Engineer: This antibody Fv covers a mostly helical surface on an Immunity protein 30 domain-containing protein from Ralstonia, where hydrophobic patches sit beside charged side chains.

The target is: MRWRLAYGMRVASIDKMASISKCGRNCKSLFDKTRTPFPASLRSNEMTTGNLEILLEKLRKAVTEEASVAAIDAALFSLSSYHSPQSIEVMLGLLDDSFDADEGMFSLIHAAEAFDDSVYVEHMLVALPSLKNKAPKWSSIIMMRAINNQTTRDALVKAVRAAGPEVKQAVMWLCEKINQRSVEFVSKTLPVMLAAK

The starting design is: VH: QVQLVQSGAEVKKPGASVKVSCKASGYTFTDFHIHWVRQAPGQGLEWMGYINPLIDRTSYHQNFKDRVTMTRDTSISTAYMELSRLRSDDTAVYYCARLVLIDGRLYGLAIWGQGTTVTVSS VL: DIVMSQSPSSLSASVGDRVTITCKSSQSLDFFGDGDDLLAWYQQKPGKSPKLLIYWGTTLDSGVPDRFSGSGSGTDFTLTISSLQPEDFATYYCQQDLDGYTFGQGTKLEIK

The two are predicted to dock like this:
Amino acid sequence: MRWRLAYGMRVASIDKMASISKCGRNCKSLFDKTRTPFPASLRSNEMTTGNLEILLEKLRKAVTEEASVAAIDAALFSLSSYHSPQSIEVMLGLLDDSFDADEGMFSLIHAAEAFDDSVYVEHMLVALPSLKNKAPKWSSIIMMRAINNQTTRDALVKAVRAAGPEVKQAVMWLCEKINQRSVEFVSKTLPVMLAAK
Amino acid sequence: QVQLVQSGAEVKKPGASVKVSCKASGYTFTDFHIHWVRQAPGQGLEWMGYINPLIDRTSYHQNFKDRVTMTRDTSISTAYMELSRLRSDDTAVYYCARLVLIDGRLYGLAIWGQGTTVTVSS
Amino acid sequence: DIVMSQSPSSLSASVGDRVTITCKSSQSLDFFGDGDDLLAWYQQKPGKSPKLLIYWGTTLDSGVPDRFSGSGSGTDFTLTISSLQPEDFATYYCQQDLDGYTFGQGTKLEIK
Repeated sequence: MRWRLAYGMRVASIDKMASISKCGRNCKSLFDKTRTPFPASLRSNEMTTGNLEILLEKLRKAVTEEASVAAIDAALFSLSSYHSPQSIEVMLGLLDDSFDADEGMFSLIHAAEAFDDSVYVEHMLVALPSLKNKAPKWSSIIMMRAINNQTTRDALVKAVRAAGPEVKQAVMWLCEKINQRSVEFVSKTLPVMLAAK
Repeated sequence: QVQLVQSGAEVKKPGASVKVSCKASGYTFTDFHIHWVRQAPGQGLEWMGYINPLIDRTSYHQNFKDRVTMTRDTSISTAYMELSRLRSDDTAVYYCARLVLIDGRLYGLAIWGQGTTVTVSS
Repeated sequence: DIVMSQSPSSLSASVGDRVTITCKSSQSLDFFGDGDDLLAWYQQKPGKSPKLLIYWGTTLDSGVPDRFSGSGSGTDFTLTISSLQPEDFATYYCQQDLDGYTFGQGTKLEIK
């Protein structure tokens, strides 16, 4: 049972499953570090919402047109100095089960996860109803990563309890898929599922 | 030995309701969903939905969601499927079924009840 | 709904024949991207409950004879019986368990 051996080992190490593609040992440190300083040479109004949208469009093209991990990483690096929560839904909305290099998808995930838990979870939940349908694989991965970390899981439970029914349905469906793959997750998914009920 | 035992055959009139029971034994009842599947005479298998008995959550196929209610009683390890506003084309064998667990993973409906024949006739 | 289309609807064959039955889903069943597709095959004889043969697209359930095999991935799946035995004449169903747990319409395998 190929799937059973790999999945069983990964239940105890969800981060290993979520890191299937080569991201390199420093991908997390790139986006988990303290905020890089704003470039001193840029005027504040050149760093406006318009500049953010230019960078977000560069990210969209890196995924959809160039289909290149290097282009994704470069676009994400440019976005990192803004640290704008608006970027989270764009990053997650670009997840694509058909993208050849998992590393590029993990780059999007790591960049989104670099925000504080409550901010990340809020925007993740907004994205989830659409994302669960267009990218079910990556939706399950980001949910497993959120559930596996206690402080993120606690923020998730709180946010799901306050969420609308479309979000609750998406969360419930994903939790049940996660539990189907490994019943060892039930202790972690159960509080989230109760909040979504 | 893991076993699902269903209630006996039923004859109903159109417009009535039927409630089929499925008693589980040989395992922890709340650890597994109970699925309901029906089969009209000479026809294929039709998945109706499931219940998660741990949290009392149901998921119904769209064709049944207006008429089906799945419940459970954890004190007697029993699941129930109730179908209301019966029509003659609801005449079928109704099965409960459960997934199999091996090495922490759930797969395939390997455990089936014996089936309950429901006949809807005027 | 994920639509499961089986082909053929019925099939006549002799003991010893090699038989293939196909199943096509309206969307990919490779949910986790690991090659263990959310697809199962069942055998049903008249008056009996269905019997699980294959799960995750290719894995034989315990006690199933090795003349049965599952192949395919994504949207296209095949059940193969390498050398038919008298006990293999039955109706066969595929099932997805990605979203809901819907069955194909079935393939009746009859003796020629």

Analyst: Every structure and outcome here is computationally predicted, with no binding measurements behind it. Numbering runs sequentially along each chain rather than by an antibody scheme. H: and L: mark the heavy and light chains, and unprefixed residues are the target's.

Engineer: What does L:p.Asp97Thr do in CDR-L3?

Analyst: Predicted affinity is lower. L:Asp97 hydrogen-bonds to Gln180 and, through its backbone, to Lys177. Branched threonine may fit this polar spot poorly, but the candidate has no reliable pose to show why.

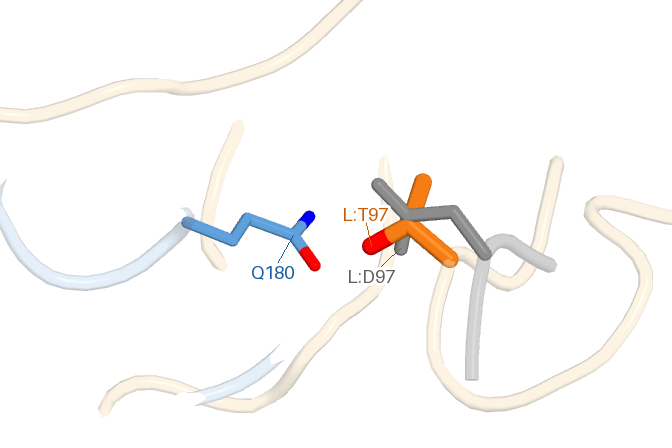
L:p.Asp97Thr beside Gln180, with the old side chain gray, the new one orange and the target blue. Dashes in these pictures mark polar contacts in a single prediction; some don't hold up in repeat predictions, and the text doesn't count them.

Engineer: How about H:p.Arg57Asn, H:p.Arg105Val, L:p.Gly35Ala and L:p.Asp36Ser?

Analyst: The set is predicted to be strongly deleterious. Originally, H:Arg57 forms a salt bridge with Glu176, H:Arg105 lies against Arg181, and L:Gly35 and L:Asp36 engage Arg2. The new pose is uncertain, so no single mutation can be blamed.

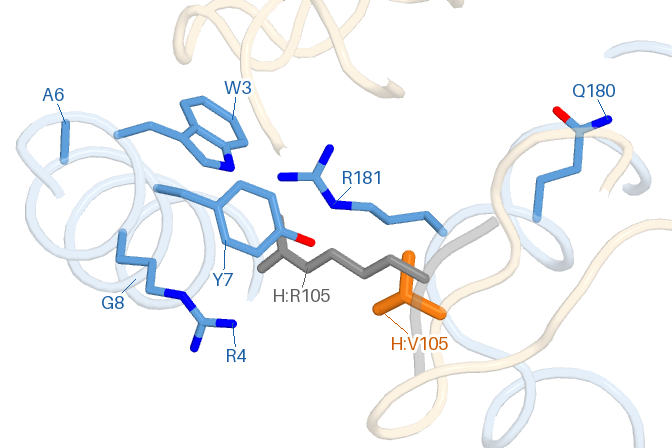
H:p.Arg105Val with Trp3, Tyr7, Gln180 and Arg181.

Engineer: And H:p.Arg57Tyr alone, in CDR-H2?

Analyst: Predicted affinity is much higher, making this the best design so far. Tyrosine keeps arginine's contact with Met172 but gives up the Glu176 salt bridge. Glu176 gains a hydrogen bond from H:His33, and the L:Leu98 backbone gains one with Trp173, while L:Asp36 loses Arg2. An aromatic ring plausibly suits the nonpolar methionine better than a flexible, charged chain.

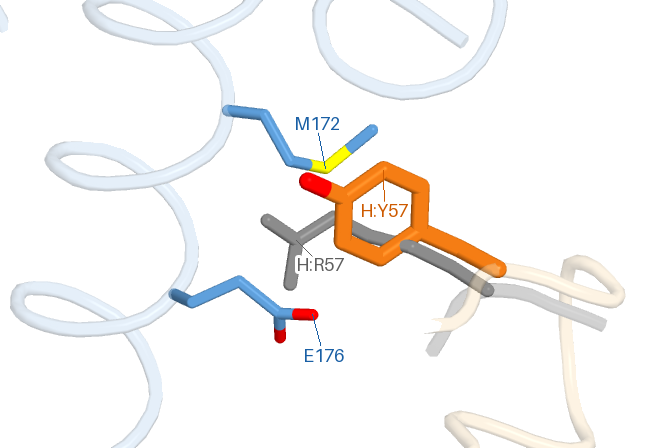
H:p.Arg57Tyr with Met172 and Glu176.

Engineer: On that background, what about H:p.Ile55Asp, H:p.Arg105Asn, L:p.Asp34Gln and L:p.Asp99Phe?

Analyst: Predicted affinity is much lower. Before the change, H:Ile55 nestles against Met172, Met193 and Leu194, H:Arg105 and L:Asp34 meet Arg181, and L:Asp99 hydrogen-bonds to Trp173. Putting charge into a hydrophobic patch could be costly, as could removing polar partners, but no dependable pose emerges.

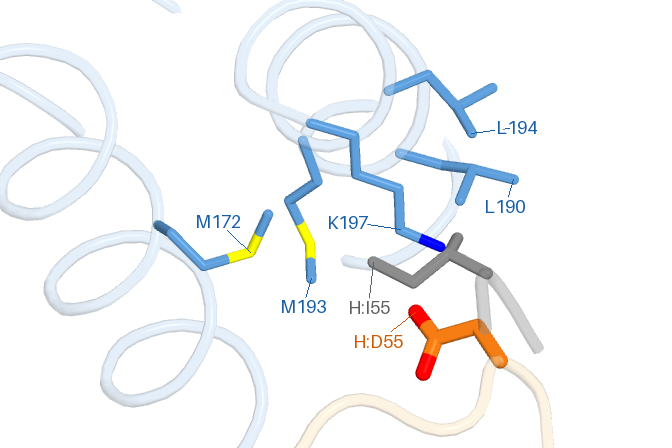
H:p.Ile55Asp with Met172, Leu190, Met193 and Leu194.

Engineer: What happens with H:p.Arg105Tyr and L:p.Phe31Asn?

Analyst: This pair is predicted to be strongly deleterious. In CDR-L1, L:Phe31 touches Pro136, Ser140, Trp173 and Lys177, whereas asparagine holds no lasting contact. H:Tyr105 removes a positive charge near Arg181 and reaches Arg10 and Ile14, but the binder shifts, losing hydrogen bonds to Glu176 and Val183. The missing phenyl ring is a plausible cause, though it is not isolated.

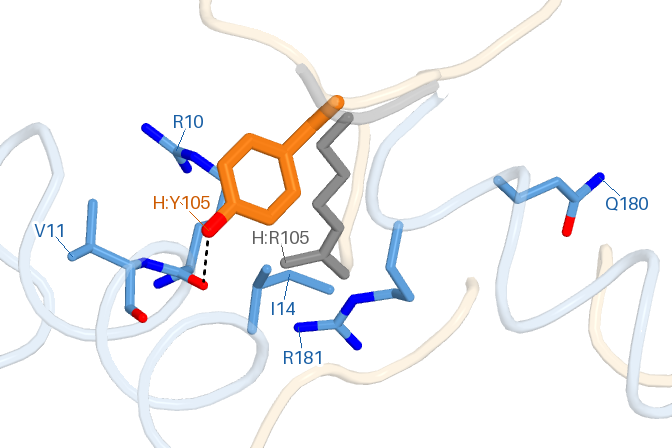
H:p.Arg105Tyr with Arg10, Ile14 and Arg181, the old binder overlaid on the new pose.

Engineer: What about L:p.Phe32Ser, next door in CDR-L1?

Analyst: It is predicted to be neutral, and is not kept. Phenylalanine rests against Trp3 and Arg181, while serine only grazes Tyr7, Lys137 and Arg181. This ring seems to contribute little.

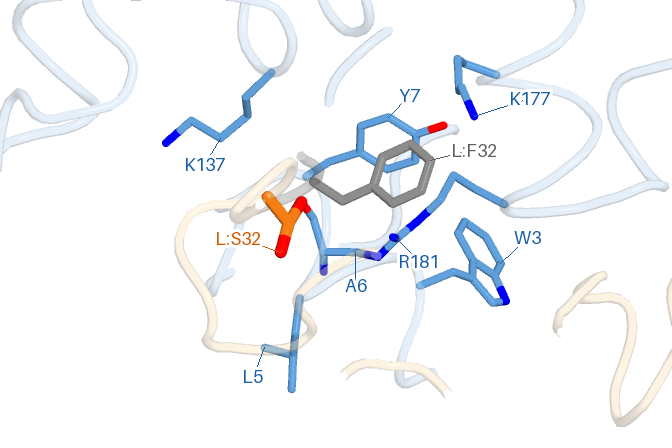
L:p.Phe32Ser with Trp3, Tyr7, Lys137 and Arg181.

Engineer: How do L:p.Phe31Met and L:p.Leu98Phe fare?

Analyst: Predicted affinity is higher, and both carry forward. L:Met31 retains Pro136, Trp173 and Lys177, loses Ser140, and adds a backbone hydrogen bond with Lys137. L:Phe98 loses leucine's backbone bond to Trp173 but now lies against both that ring and Pro136. Fuller coverage of this nonpolar patch may explain the gain, with either mutation contributing.

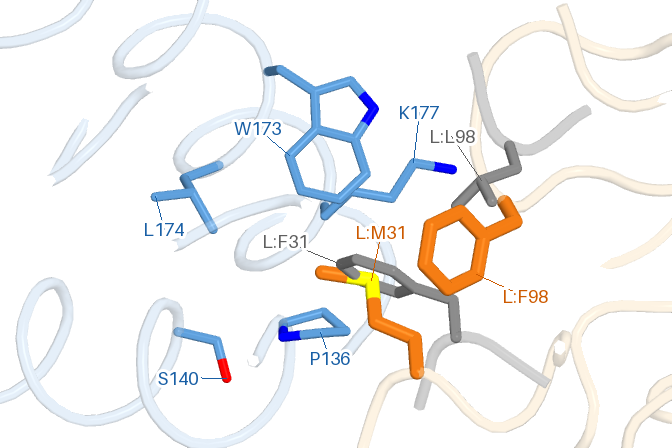
L:p.Phe31Met and L:p.Leu98Phe with Pro136, Ser140, Trp173 and Lys177.

Engineer: And H:p.Tyr50Phe with H:p.Leu106Asp?

Analyst: Predicted affinity is far lower. H:Tyr50 hydrogen-bonds to Glu176, using a hydroxyl that phenylalanine lacks. H:Leu106, in CDR-H3, sits against Gln180 and Val183, where a carboxylate probably fits poorly. Neither replacement maintains contact, the binder moves, and the backbone bond from H:Gly104 to Val183 disappears.

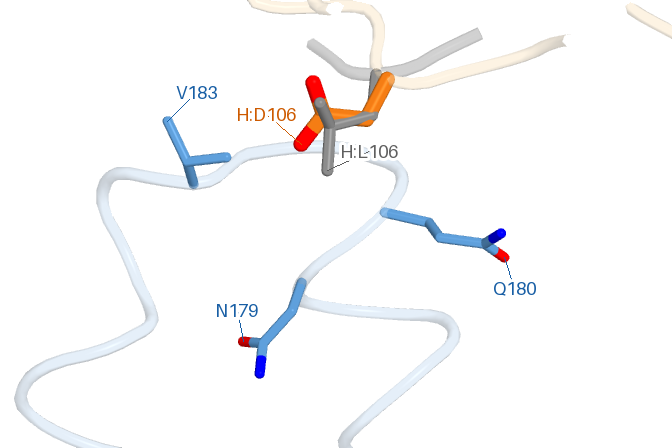
H:p.Leu106Asp with Asn179, Gln180 and Val183.

Engineer: What of H:p.Leu99Trp, H:p.Asp103Ser, L:p.Phe32Trp and L:p.Ser62His?

Analyst: Together they are predicted to be neutral, so none is retained. H:Trp99 meets Gln180 more fully than leucine does, but Gln180 loses hydrogen bonds with L:Asp97 and L:Tyr101. L:Trp32 keeps most of phenylalanine's contacts, and the other two positions stay off the target. Gains and losses may cancel.

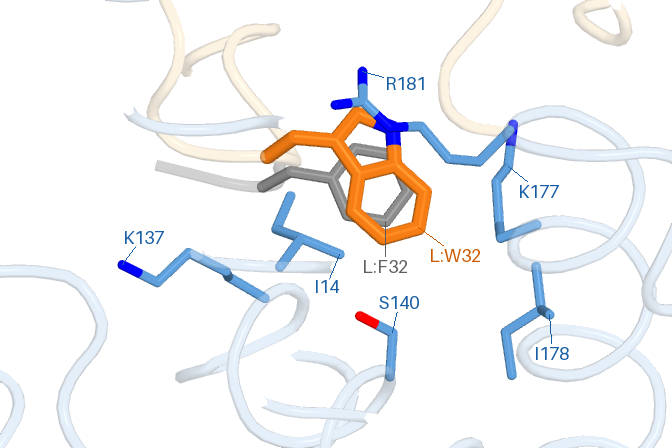
L:p.Phe32Trp with Ile14, Ser140, Lys177 and Arg181.

Engineer: How about H:p.His33Tyr, H:p.Val100Gly, L:p.Met31Phe and L:p.Asp36Lys?

Analyst: The combination is predicted to be beneficial and becomes the best design so far. In CDR-H1, H:Tyr33 keeps histidine's hydrogen bond to Glu176 and adds packing against it. Restored L:Phe31 regains Ser140 but drops the Lys137 bond. L:Lys36 forfeits the salt bridge that aspartate makes with Arg10 in this background, and H:Gly100, like valine, has no stable contact. The pose shifts, and the H:Asp56 backbone bonds to Lys197. A closer fit around Glu176 may help, but the credit cannot be divided.

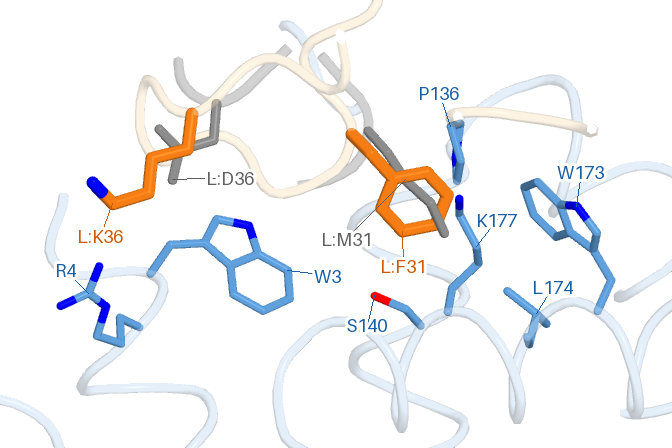
L:p.Met31Phe and L:p.Asp36Lys with Trp3, Pro136, Ser140, Trp173 and Lys177.

Engineer: What do L:p.Thr59Asn and L:p.Asp99Thr change?

Analyst: Predicted affinity is about the same, and neither is adopted. L:Thr59, in CDR-L2, makes no persistent contact, nor does its replacement. L:Thr99 touches and hydrogen-bonds to Trp173 just as aspartate does, suggesting that the charge is dispensable.

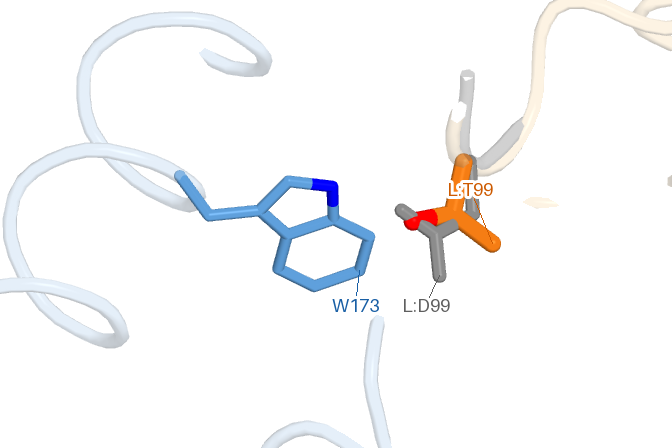
L:p.Asp99Thr with Trp173.

Engineer: And L:p.Lys36Gln with L:p.Asp97Asn?

Analyst: They are predicted to be neutral and are left out. L:Gln36 merely brushes Arg181. L:Asn97 keeps the backbone bond to Lys177 but loses Gln180, which L:Tyr101 picks up. Asparagine resembles aspartate in shape, perhaps explaining why it is tolerated here while threonine, in the starting design, is not.

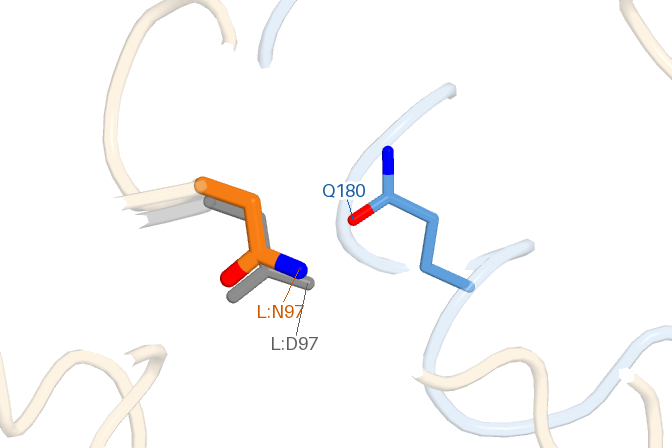
L:p.Asp97Asn with Gln180.

Engineer: What comes of H:p.Ile102Thr and L:p.Lys36Glu?

Analyst: Predicted affinity is essentially unchanged, so the best design so far stands. H:Thr102, like isoleucine, stays off the target. L:Glu36 gains a salt bridge with Arg181, while the bond from H:Asp56 to Lys197 is lost. The new charge pair may barely repay the cost of shedding water.

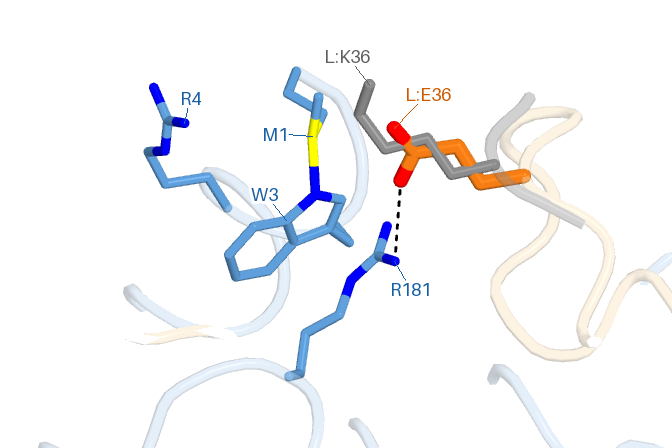
L:p.Lys36Glu with Trp3, Arg4 and Arg181.

Engineer: How do H:p.Tyr33Phe, H:p.Leu106Gly, L:p.Phe32Tyr and L:p.Gly33Gln fare?

Analyst: They are predicted to be strongly deleterious. H:Phe33 still touches Glu176 but cannot hydrogen-bond to it. H:Gly106 keeps the backbone bond to Gln180 without leucine's packing, and H:Leu101 also leaves Val183 as the binder shifts. L:Tyr32 bonds to the Lys177 backbone and L:Gln33 reaches the target's Asp97 and Lys137, apparently too little to compensate.

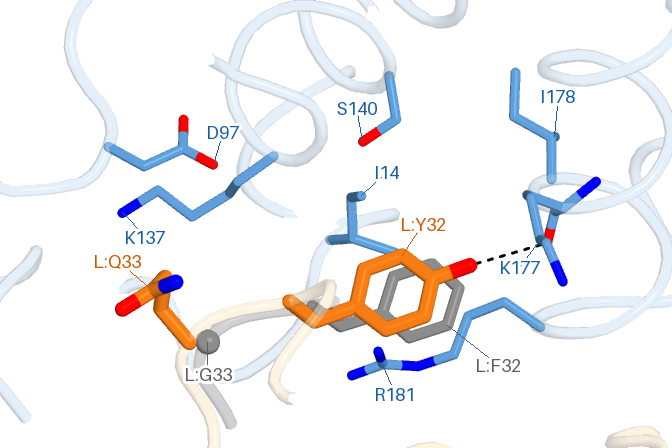
L:p.Phe32Tyr and L:p.Gly33Gln with the target's Ile14, Asp97, Lys137, Lys177 and Arg181.

Engineer: Which candidate is best overall?

Analyst: The one carrying H:p.His33Tyr, H:p.Arg57Tyr, H:p.Val100Gly, L:p.Asp36Lys and L:p.Leu98Phe, whose predicted affinity is much higher than the starting design's.

Its sequence is: VH: QVQLVQSGAEVKKPGASVKVSCKASGYTFTDFYIHWVRQAPGQGLEWMGYINPLIDYTSYHQNFKDRVTMTRDTSISTAYMELSRLRSDDTAVYYCARLGLIDGRLYGLAIWGQGTTVTVSS VL: DIVMSQSPSSLSASVGDRVTITCKSSQSLDFFGDGKDLLAWYQQKPGKSPKLLIYWGTTLDSGVPDRFSGSGSGTDFTLTISSLQPEDFATYYCQQDFDGYTFGQGTKLEIK

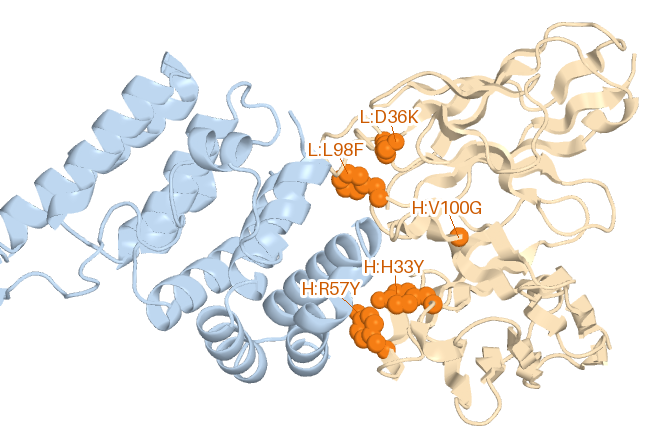
The whole complex, with the target pale blue, the binder pale orange and side chains differing from the start as orange spheres.

Engineer: So what does this target want from a binder?

Analyst: The predictions favor nonpolar coverage of its helices, supported by hydrogen bonds. The clearest single gain is H:Tyr57 against Met172. Combined mutations suggest keeping hydrophobic side chains at L:Phe31 and L:Phe98 over Pro136 and Trp173, H:Ile55 against Met193 and Leu194, and H:Leu106 against Val183.

Among polar contacts, they favor donors for Glu176 at H:Tyr33 and H:Tyr50, aspartate or asparagine at L:97, and a small hydrogen-bonding residue at L:99. L:32 and L:36 seem permissive, and salt bridges bring no consistent predicted gain. The changes to avoid are threonine at L:97 and, judging from combinations, removing the hydroxyls around Glu176 or replacing hydrophobic anchors with small or charged residues.